# Reshaping a nanobody against a DUF2922 protein

The surface this nanobody covered, on a DUF2922 domain-containing protein from Enterococcaceae, combined a helix, its neighbouring loops and a little β-strand. Acidic side chains sat at one end of the helix, with alanines and larger hydrophobic residues further along.

Target: MKKLNLNFLNEENKKTTLVPKVASQELTKDEVKDAMMAISALGIFEANGKQLYVTPKSAHYSETIITELF

Starting nanobody: DVQLVESGGGSVQAGGSLRLSCAASGKTSNVILMGWFRQAPGKEREGVAAGEVGGDSTYYADSVKGRFTVSLDNAENTVYLQMNSLKPEDTALYYCAALDLSKSDSINPYGPFYWGQGTQVTVSS

Co-folded model of the target and the binder:
């Protein structure tokens, strides 16, 4: 299954990524953008005194394919 | 569509406790966060606490850290807010909210959320 990666900048302008535990495999660009803007608007996502999901930057699906050689 | 039903609001004196609950039903497969917002008279709606659906991560506004605890029962699609050490400034209409990845509205930053009708919490001094 593909994982949805939501890439943000934190309050220090460094990359942080949110990977939801549940996600549709067929979300559109506009759906993902709207969700990321909503997450940023909450202002409650903090770790170690730093806001995590401040600026939406990009999003992508990823998956790991394991091809066994032996 | 997601339907949210809140309960647990009421009136208490400062220092008291209340527990809010909110049951979600409908098509919840793209709901990634559930949590609580509040709106006091004359103020903007603000996020209070949220939990990751299917995960263990919880998040809180600075004003409630150490006093409020959000928890999710994934089997029952229910989010709770345990509110301890309540202060008069916690007085507000509390809304259950669910962030749905497939609910799009680019005009409103809260457009991807489903909302309950709200439950009133009143804390007297």
């Amino acid at each position: 299954m593909k994982k949805l990666n939501l890439n943000f900048l934190n309050e220090e302008n460094k990359k942080t990524t949110l990977v939801p535990k549940v996600a549709s495999q067929e979300l559109t660009k506009d759906e993902v953008k709207d969700a990321m803007m909503a997450i940023s608007a909450l202002g409650i996502f903090e770790a170690n005194g730093k806001q995590l999901y401040v600026t939406p930057k990009s999003a992508h699906y990823s998956e790991t394919i394991i091809t066994e050689l032996f | 569509d997601v339907q949210l039903v809140e309960s647990g609001g009421g009136s208490v004196q400062a220092g008291g406790s209340l527990r809010l609950s909110c049951a979600a039903s409908g098509k919840t497969s793209n709901v990634i966060l559930m949590g609580w917002f509040r709106q006091a008279p004359g103020k903007e709606r603000e996020g209070v606490a949220a939990g990751e659906v299917g995960g263990d991560s919880t998040y809180y506004a600075d004003s409630v850290k150490g006093r409020f605890t959000v928890s999710l029962d994934n089997a029952e699609n229910t989010v709770y807010l345990q509110m301890n050490s309540l202060k008069p400034e916690d007085t507000a209409l509390y809304y259950c909210a669910a962030l749905d990845l497939s609910k799009s509205d680019s005009i409103n930053p809260y457009g991807p959320f489903y909302w309950g009708q709200g439950t009133q919490v009143t804390v007297s001094s």

All structures and outcomes here came from prediction, with nothing measured in the lab. Numbering runs sequentially along each chain and follows no antibody scheme. Every change was made in the nanobody, and each variant was compared with the parent sequence, the best design up to that point.

## Leu99Tyr + Leu101Ile + Ser106Arg

Under Leu99Tyr + Leu101Ile + Ser106Arg, predicted affinity went down. In the parent's CDR3, Leu99 lay against target Ile39, Leu101 met target Ala23 and Leu27, and Ser106 grazed target Asp34. The variant could not be placed reliably. Reshaping two hydrophobic contacts may have spoiled the fit, but no single change could be blamed.

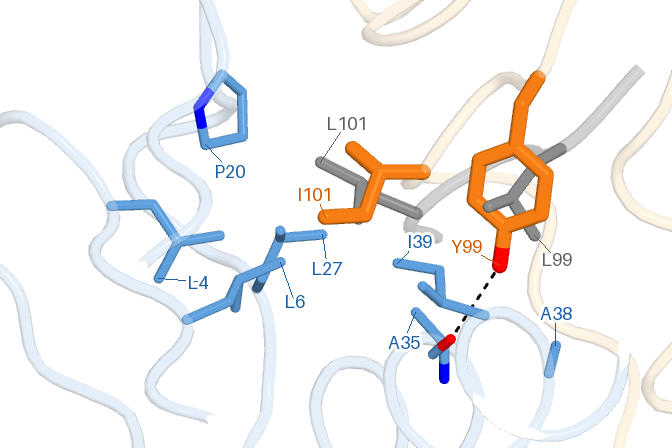
Leu99Tyr and Leu101Ile near target Leu27, Ala35 and Ile39, with old side chains in gray, new ones in orange and target residues in blue. These views use one predicted model apiece and draw its polar contacts as dashes; only those that persist from model to model count as bonds in the text.

## Ile32Leu

With Ile32Leu, affinity was expected to stay put. In CDR1, isoleucine touched target Pro20 and Val22. Leucine kept only Pro20, which nanobody Leu101 now also reached. Trading one aliphatic shape for another seemed to make little difference, and the parent stayed.

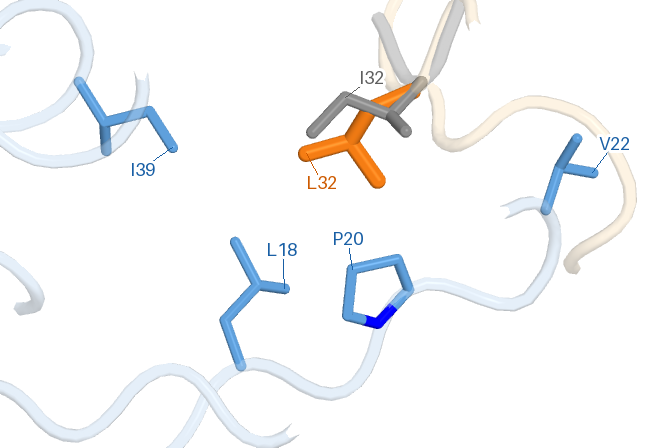
Ile32Leu beside target Pro20 and Val22.

## Leu101Lys + Pro109Gly

The Leu101Lys + Pro109Gly variant underperformed the parent in predicted binding, and its position on the target was uncertain. Lysine put a charge where leucine had met target Ala23 and Leu27. Glycine presumably loosened CDR3 where proline had skimmed target Met37, Ala38 and Ala41. Either could have hurt.

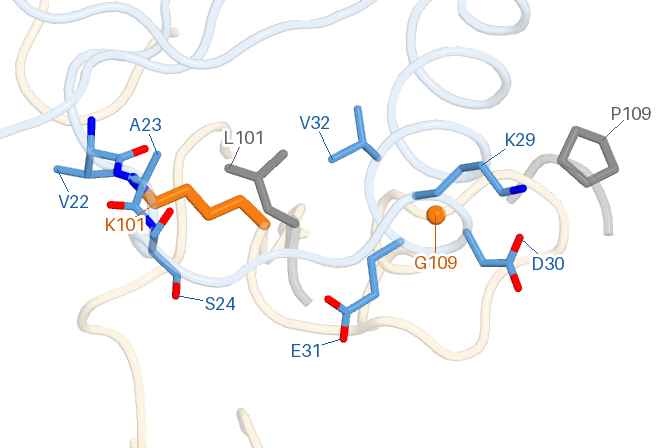
Leu101Lys + Pro109Gly, laid onto the parent's pose, with target Ala23, Ser24 and Glu31.

## Tyr59Leu + Phe113Ala

In the Tyr59Leu + Phe113Ala variant, modelled recognition of the target was poorer. Two rings went at once: CDR2 Tyr59 had rested on target Ile44 and Phe45, and CDR3 Phe113 on target Ala38 and Leu42. No dependable complex emerged, so lost hydrophobic coverage was only a plausible cause.

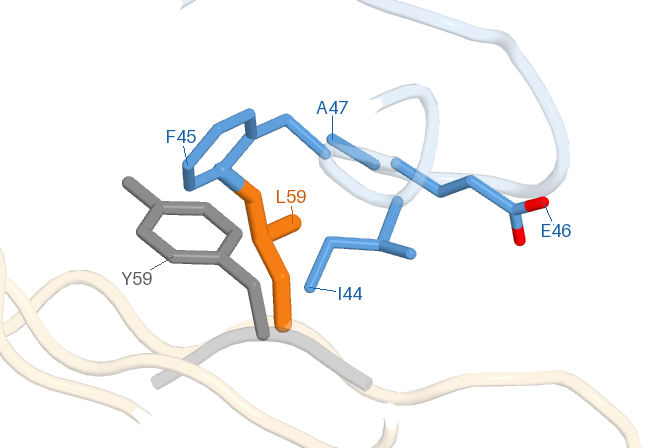
Tyr59Leu beside target Ile44 and Phe45.

## Ile32Trp + Ser104Tyr

No real effect on affinity was expected from Ile32Trp + Ser104Tyr. Tryptophan kept target Pro20 and exchanged Val22 for Leu18 and Ile39. In CDR3, tyrosine spread over target Asp30, Glu31 and Asp34 but gave up serine's hydrogen bond to Asp34. Nanobody Asn30 also lost its bond to the target Ser24 backbone. Gains and losses may have cancelled, and the parent was kept.

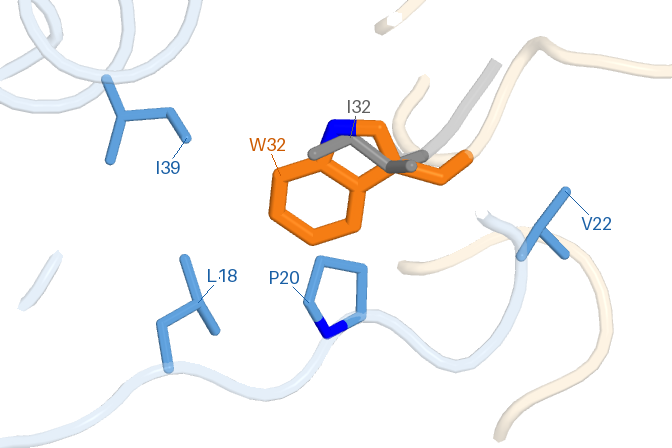
Ile32Trp among target Leu18, Pro20 and Ile39.

## Ser102Lys

Under Ser102Lys, predicted affinity went up. The CDR3 serine had scarcely reached target Leu27 and Glu31. Lysine lay against both and formed a salt bridge with Glu31. Its hydrocarbon stem and charged tip probably suited a spot where a hydrophobic residue adjoined an acid. This variant became the parent.

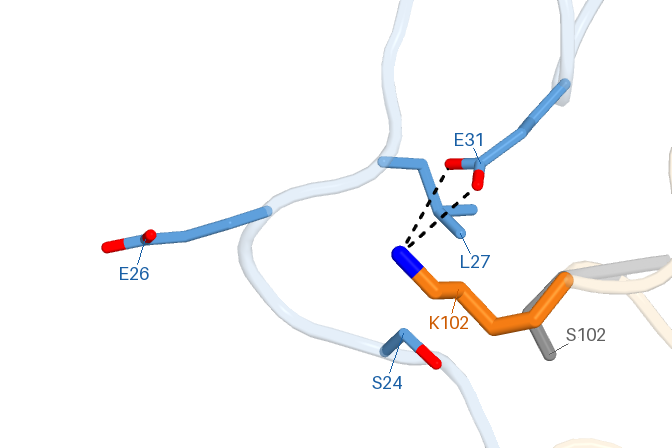
Ser102Lys with target Leu27 and Glu31.

## Leu33Phe

With Leu33Phe, affinity was expected to increase. Leucine in CDR1 had contacted target Phe45, and phenylalanine held that contact while extending to target Leu18. The larger ring likely filled the hydrophobic space between them more completely. Phe33 was carried forward alongside Lys102.

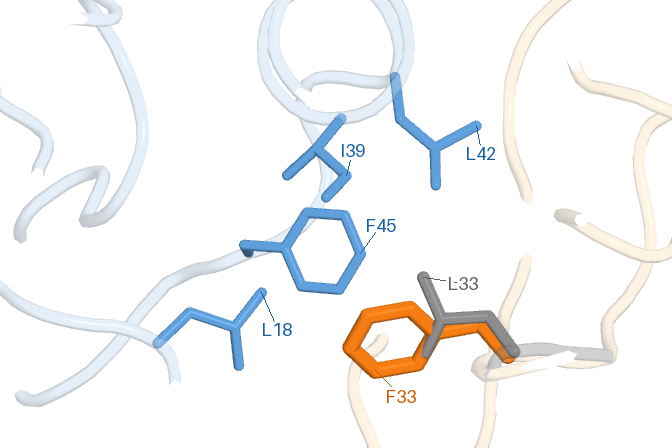
Leu33Phe with target Leu18 and Phe45.

## Tyr59Leu + Phe113Leu

The Tyr59Leu + Phe113Leu variant fell far below the parent in predicted binding. Leu59 retained target Phe45 but lost Ile44, while Leu113 retained target Leu42 but lost Ala38. The salt bridge from framework Lys65 to target Glu46 also disappeared. Each leucine covered less than the ring it replaced, though their shares of the damage could not be separated.

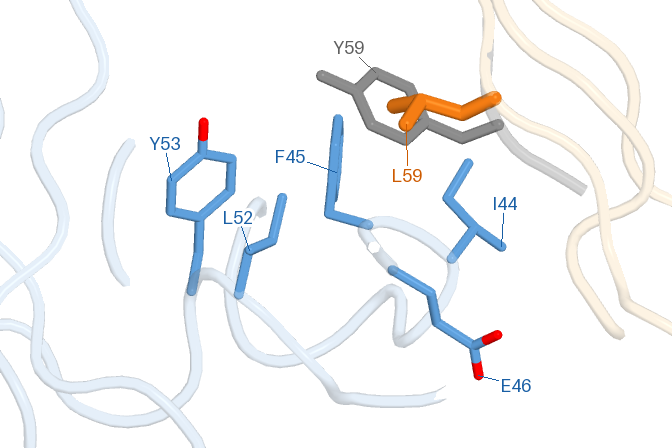
Tyr59Leu near target Ile44, Phe45 and Glu46.

## Phe33Leu + Lys102Ser + Pro112Tyr

In the Phe33Leu + Lys102Ser + Pro112Tyr variant, modelled recognition was far poorer, with no trustworthy placement on the target. The reversions removed the side chains that had reached target Leu18 and paired with target Glu31. Tyrosine added bulk where CDR3 Pro112 sat against target Asp34 and Ala38. It may have crowded the helix, but undoing both earlier gains obscured its role.

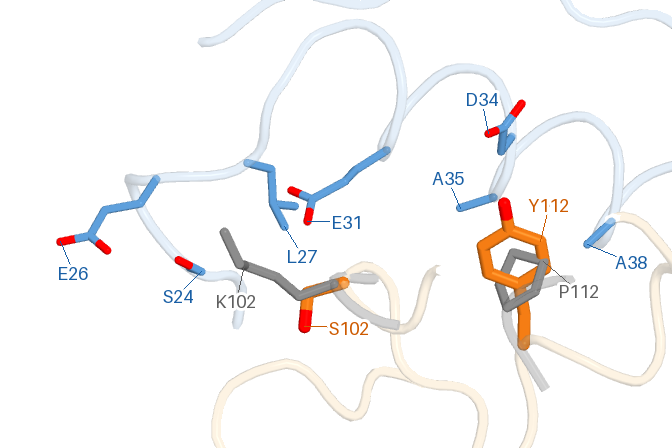
Pro112Tyr and Lys102Ser along target Leu27, Glu31, Asp34 and Ala38.

## Ala50Glu + Tyr59Asn

The predicted effect of Ala50Glu + Tyr59Asn on affinity was detrimental. In CDR2, Ala50 had only brushed target Ile44, whereas glutamate pressed against Ile44 and Phe45. Asn59 kept Phe45 but let go of Ile44. A charge and a small polar group were probably poor partners for this hydrophobic pair.

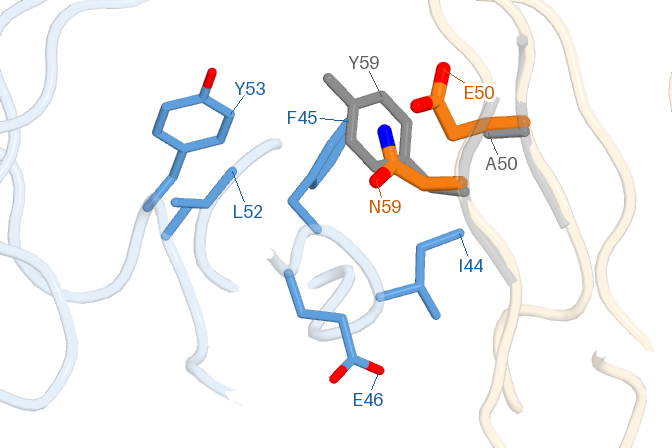
Ala50Glu and Tyr59Asn facing target Ile44 and Phe45.

## Leu101Phe

Under Leu101Phe, predicted affinity went down. The ring kept target Leu27, left Ala23 and reached Leu4, Pro20 and Ala35. Nanobody Glu52 gained a hydrogen bond to the target Lys21 backbone, while nanobody Asn30 lost one to the Ser24 backbone. The broader contacts did not explain the decline, though leucine's shape may simply have fitted better.

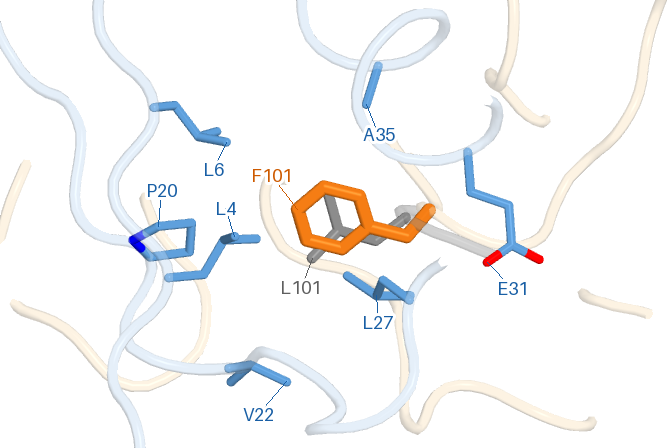
Leu101Phe among target Leu4, Pro20, Leu27 and Ala35.

## Tyr110Leu + Phe113Ile

With Tyr110Leu + Phe113Ile, affinity was expected to increase greatly. CDR3 Tyr110 had made no lasting contact, but leucine settled onto target Ala41 and Leu42. Ile113 preserved the contacts with target Ala38 and Leu42. Framework Trp115 also reached Leu42, and nanobody Ala50 closed on target Ile44, although Lys65 lost its salt bridge to target Glu46.

The two aliphatic side chains probably fitted the helix more snugly than the rings had. Neither was tested alone, and both entered the parent.

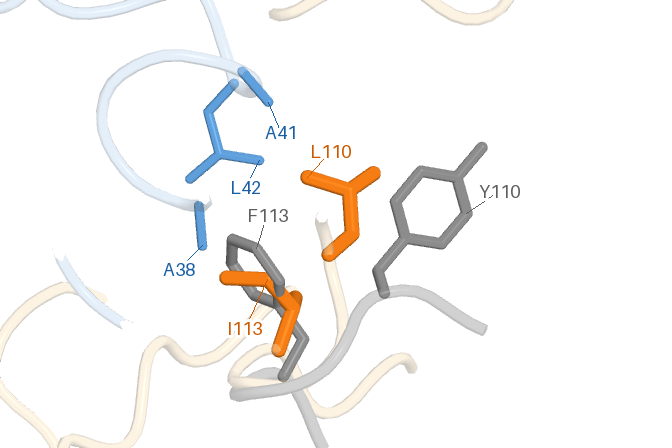
Tyr110Leu and Phe113Ile around target Ala38, Ala41 and Leu42.

## Gly55Arg + Ser104Thr + Pro112Ala

The Gly55Arg + Ser104Thr + Pro112Ala variant outperformed the parent in predicted binding. In CDR2, glycine had hardly met target Lys21. Arginine lay along it, despite their like charges, and hydrogen bonded to the target Val19 backbone. Thr104 touched target Glu31 and Asp34 without serine's hydrogen bond, and Ala112 kept Ala35 while releasing Asp34 and Ala38.

Nanobody Phe33, Leu99 and Leu101 gained target Ile39, Ala38 and Leu4 respectively, suggesting closer seating overall. Credit belonged to the set, and all three changes were kept.

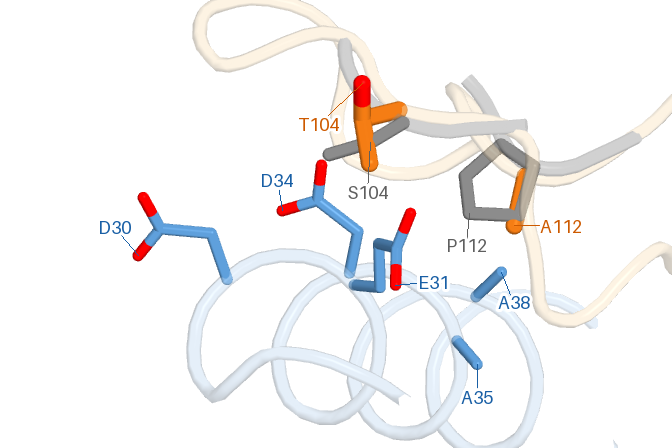
Ser104Thr and Pro112Ala beside target Glu31, Asp34 and Ala35.

## Thr28Ile + Asn108Asp + Pro109Ala

In the Thr28Ile + Asn108Asp + Pro109Ala variant, modelled recognition was intact. Position 28 in CDR1 and position 108 in CDR3 had no persistent target contact before or after. Ala109 kept proline's hydrogen bond to target Ala38, which ran between backbones and evidently did not need the ring. The parent stood.

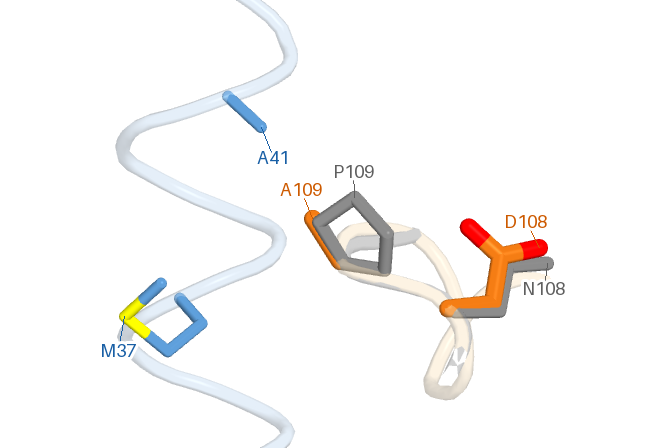
Asn108Asp and Pro109Ala near target Met37 and Ala41.

## Tyr59Gly

The predicted effect of Tyr59Gly on affinity was severely detrimental. Glycine left only glancing contact with target Ile44 and Phe45, and nanobody Leu110 lost target Leu42. A new backbone hydrogen bond from nanobody Tyr60 to Ile44 and a restored salt bridge from Lys65 to target Glu46 did not compensate. This lone change pointed to the ring as an anchor, consistent with the declines in every earlier variant that replaced it.

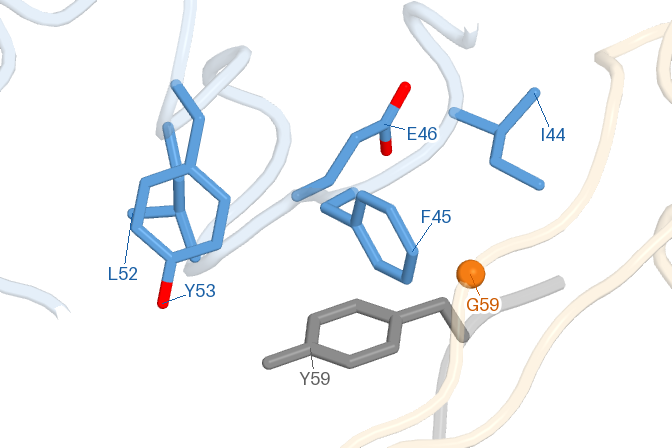
Tyr59Gly opposite target Ile44 and Phe45.

## Asn30Trp + Arg55Gln

Under Asn30Trp + Arg55Gln, predicted affinity went down. In CDR1, tryptophan traded asparagine's hydrogen bond to the target Ser24 backbone for contacts with Val22, Gln25 and Leu27. Glutamine kept the bond to target Val19, but shed the contact with Lys21 along with the charge repulsion. Nanobody Leu101 moved from target Leu4 and Ala23 to Val22. Either change might have disturbed the fit along this loop.

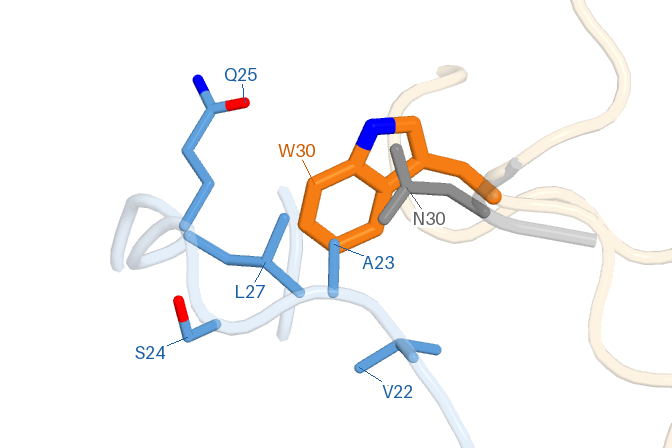
Asn30Trp beside target Val22, Ser24, Gln25 and Leu27.

## The final design

The best design carried Leu33Phe + Gly55Arg + Ser102Lys + Ser104Thr + Tyr110Leu + Pro112Ala + Phe113Ile. Its interface was modelled with confidence, and its predicted binding far exceeded that of the starting nanobody.

Final nanobody: DVQLVESGGGSVQAGGSLRLSCAASGKTSNVIFMGWFRQAPGKEREGVAAGEVGRDSTYYADSVKGRFTVSLDNAENTVYLQMNSLKPEDTALYYCAALDLKKTDSINPLGAIYWGQGTQVTVSS

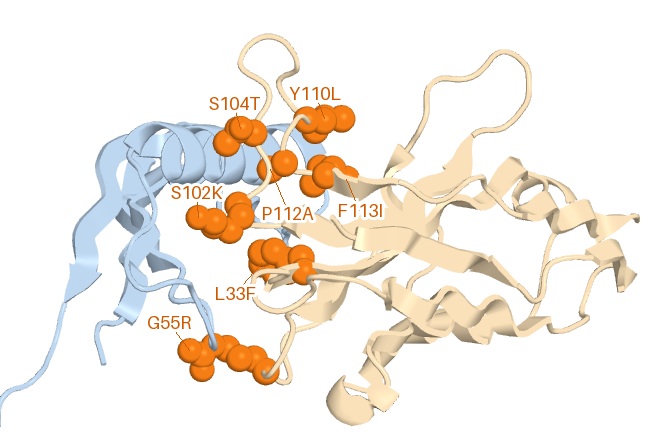
The whole final complex, with the target in pale blue, the nanobody in pale orange and the changed side chains as orange spheres.

## What this target wants

The predictions favored well-fitted hydrophobic contacts. On the nanobody, that meant aromatic rings at 59, over target Ile44 and Phe45, and at 33, among target Leu18, Ile39 and Phe45. Leucine at 110 with isoleucine at 113 suited the helix around target Ala38, Ala41 and Leu42. Leucines at 99 and 101 covered target Ile39 and Leu27.

Among polar contacts, the clearest preference was for lysine at 102, paired with target Glu31. Asn30 and Arg55 bonded to the target's loop backbone, though neither was tested alone, and Arg55 was favored as a set with Thr104 and Ala112. Nanobody positions 28, 32 and 108 appeared tolerant.

The predictions argued against removing the Tyr59 ring or enlarging Leu101 to phenylalanine and, less directly, against putting charges on the hydrophobic patches. Touching more of the target was not enough by itself, and the favored side chains were those that seemed to match the local shape and chemistry.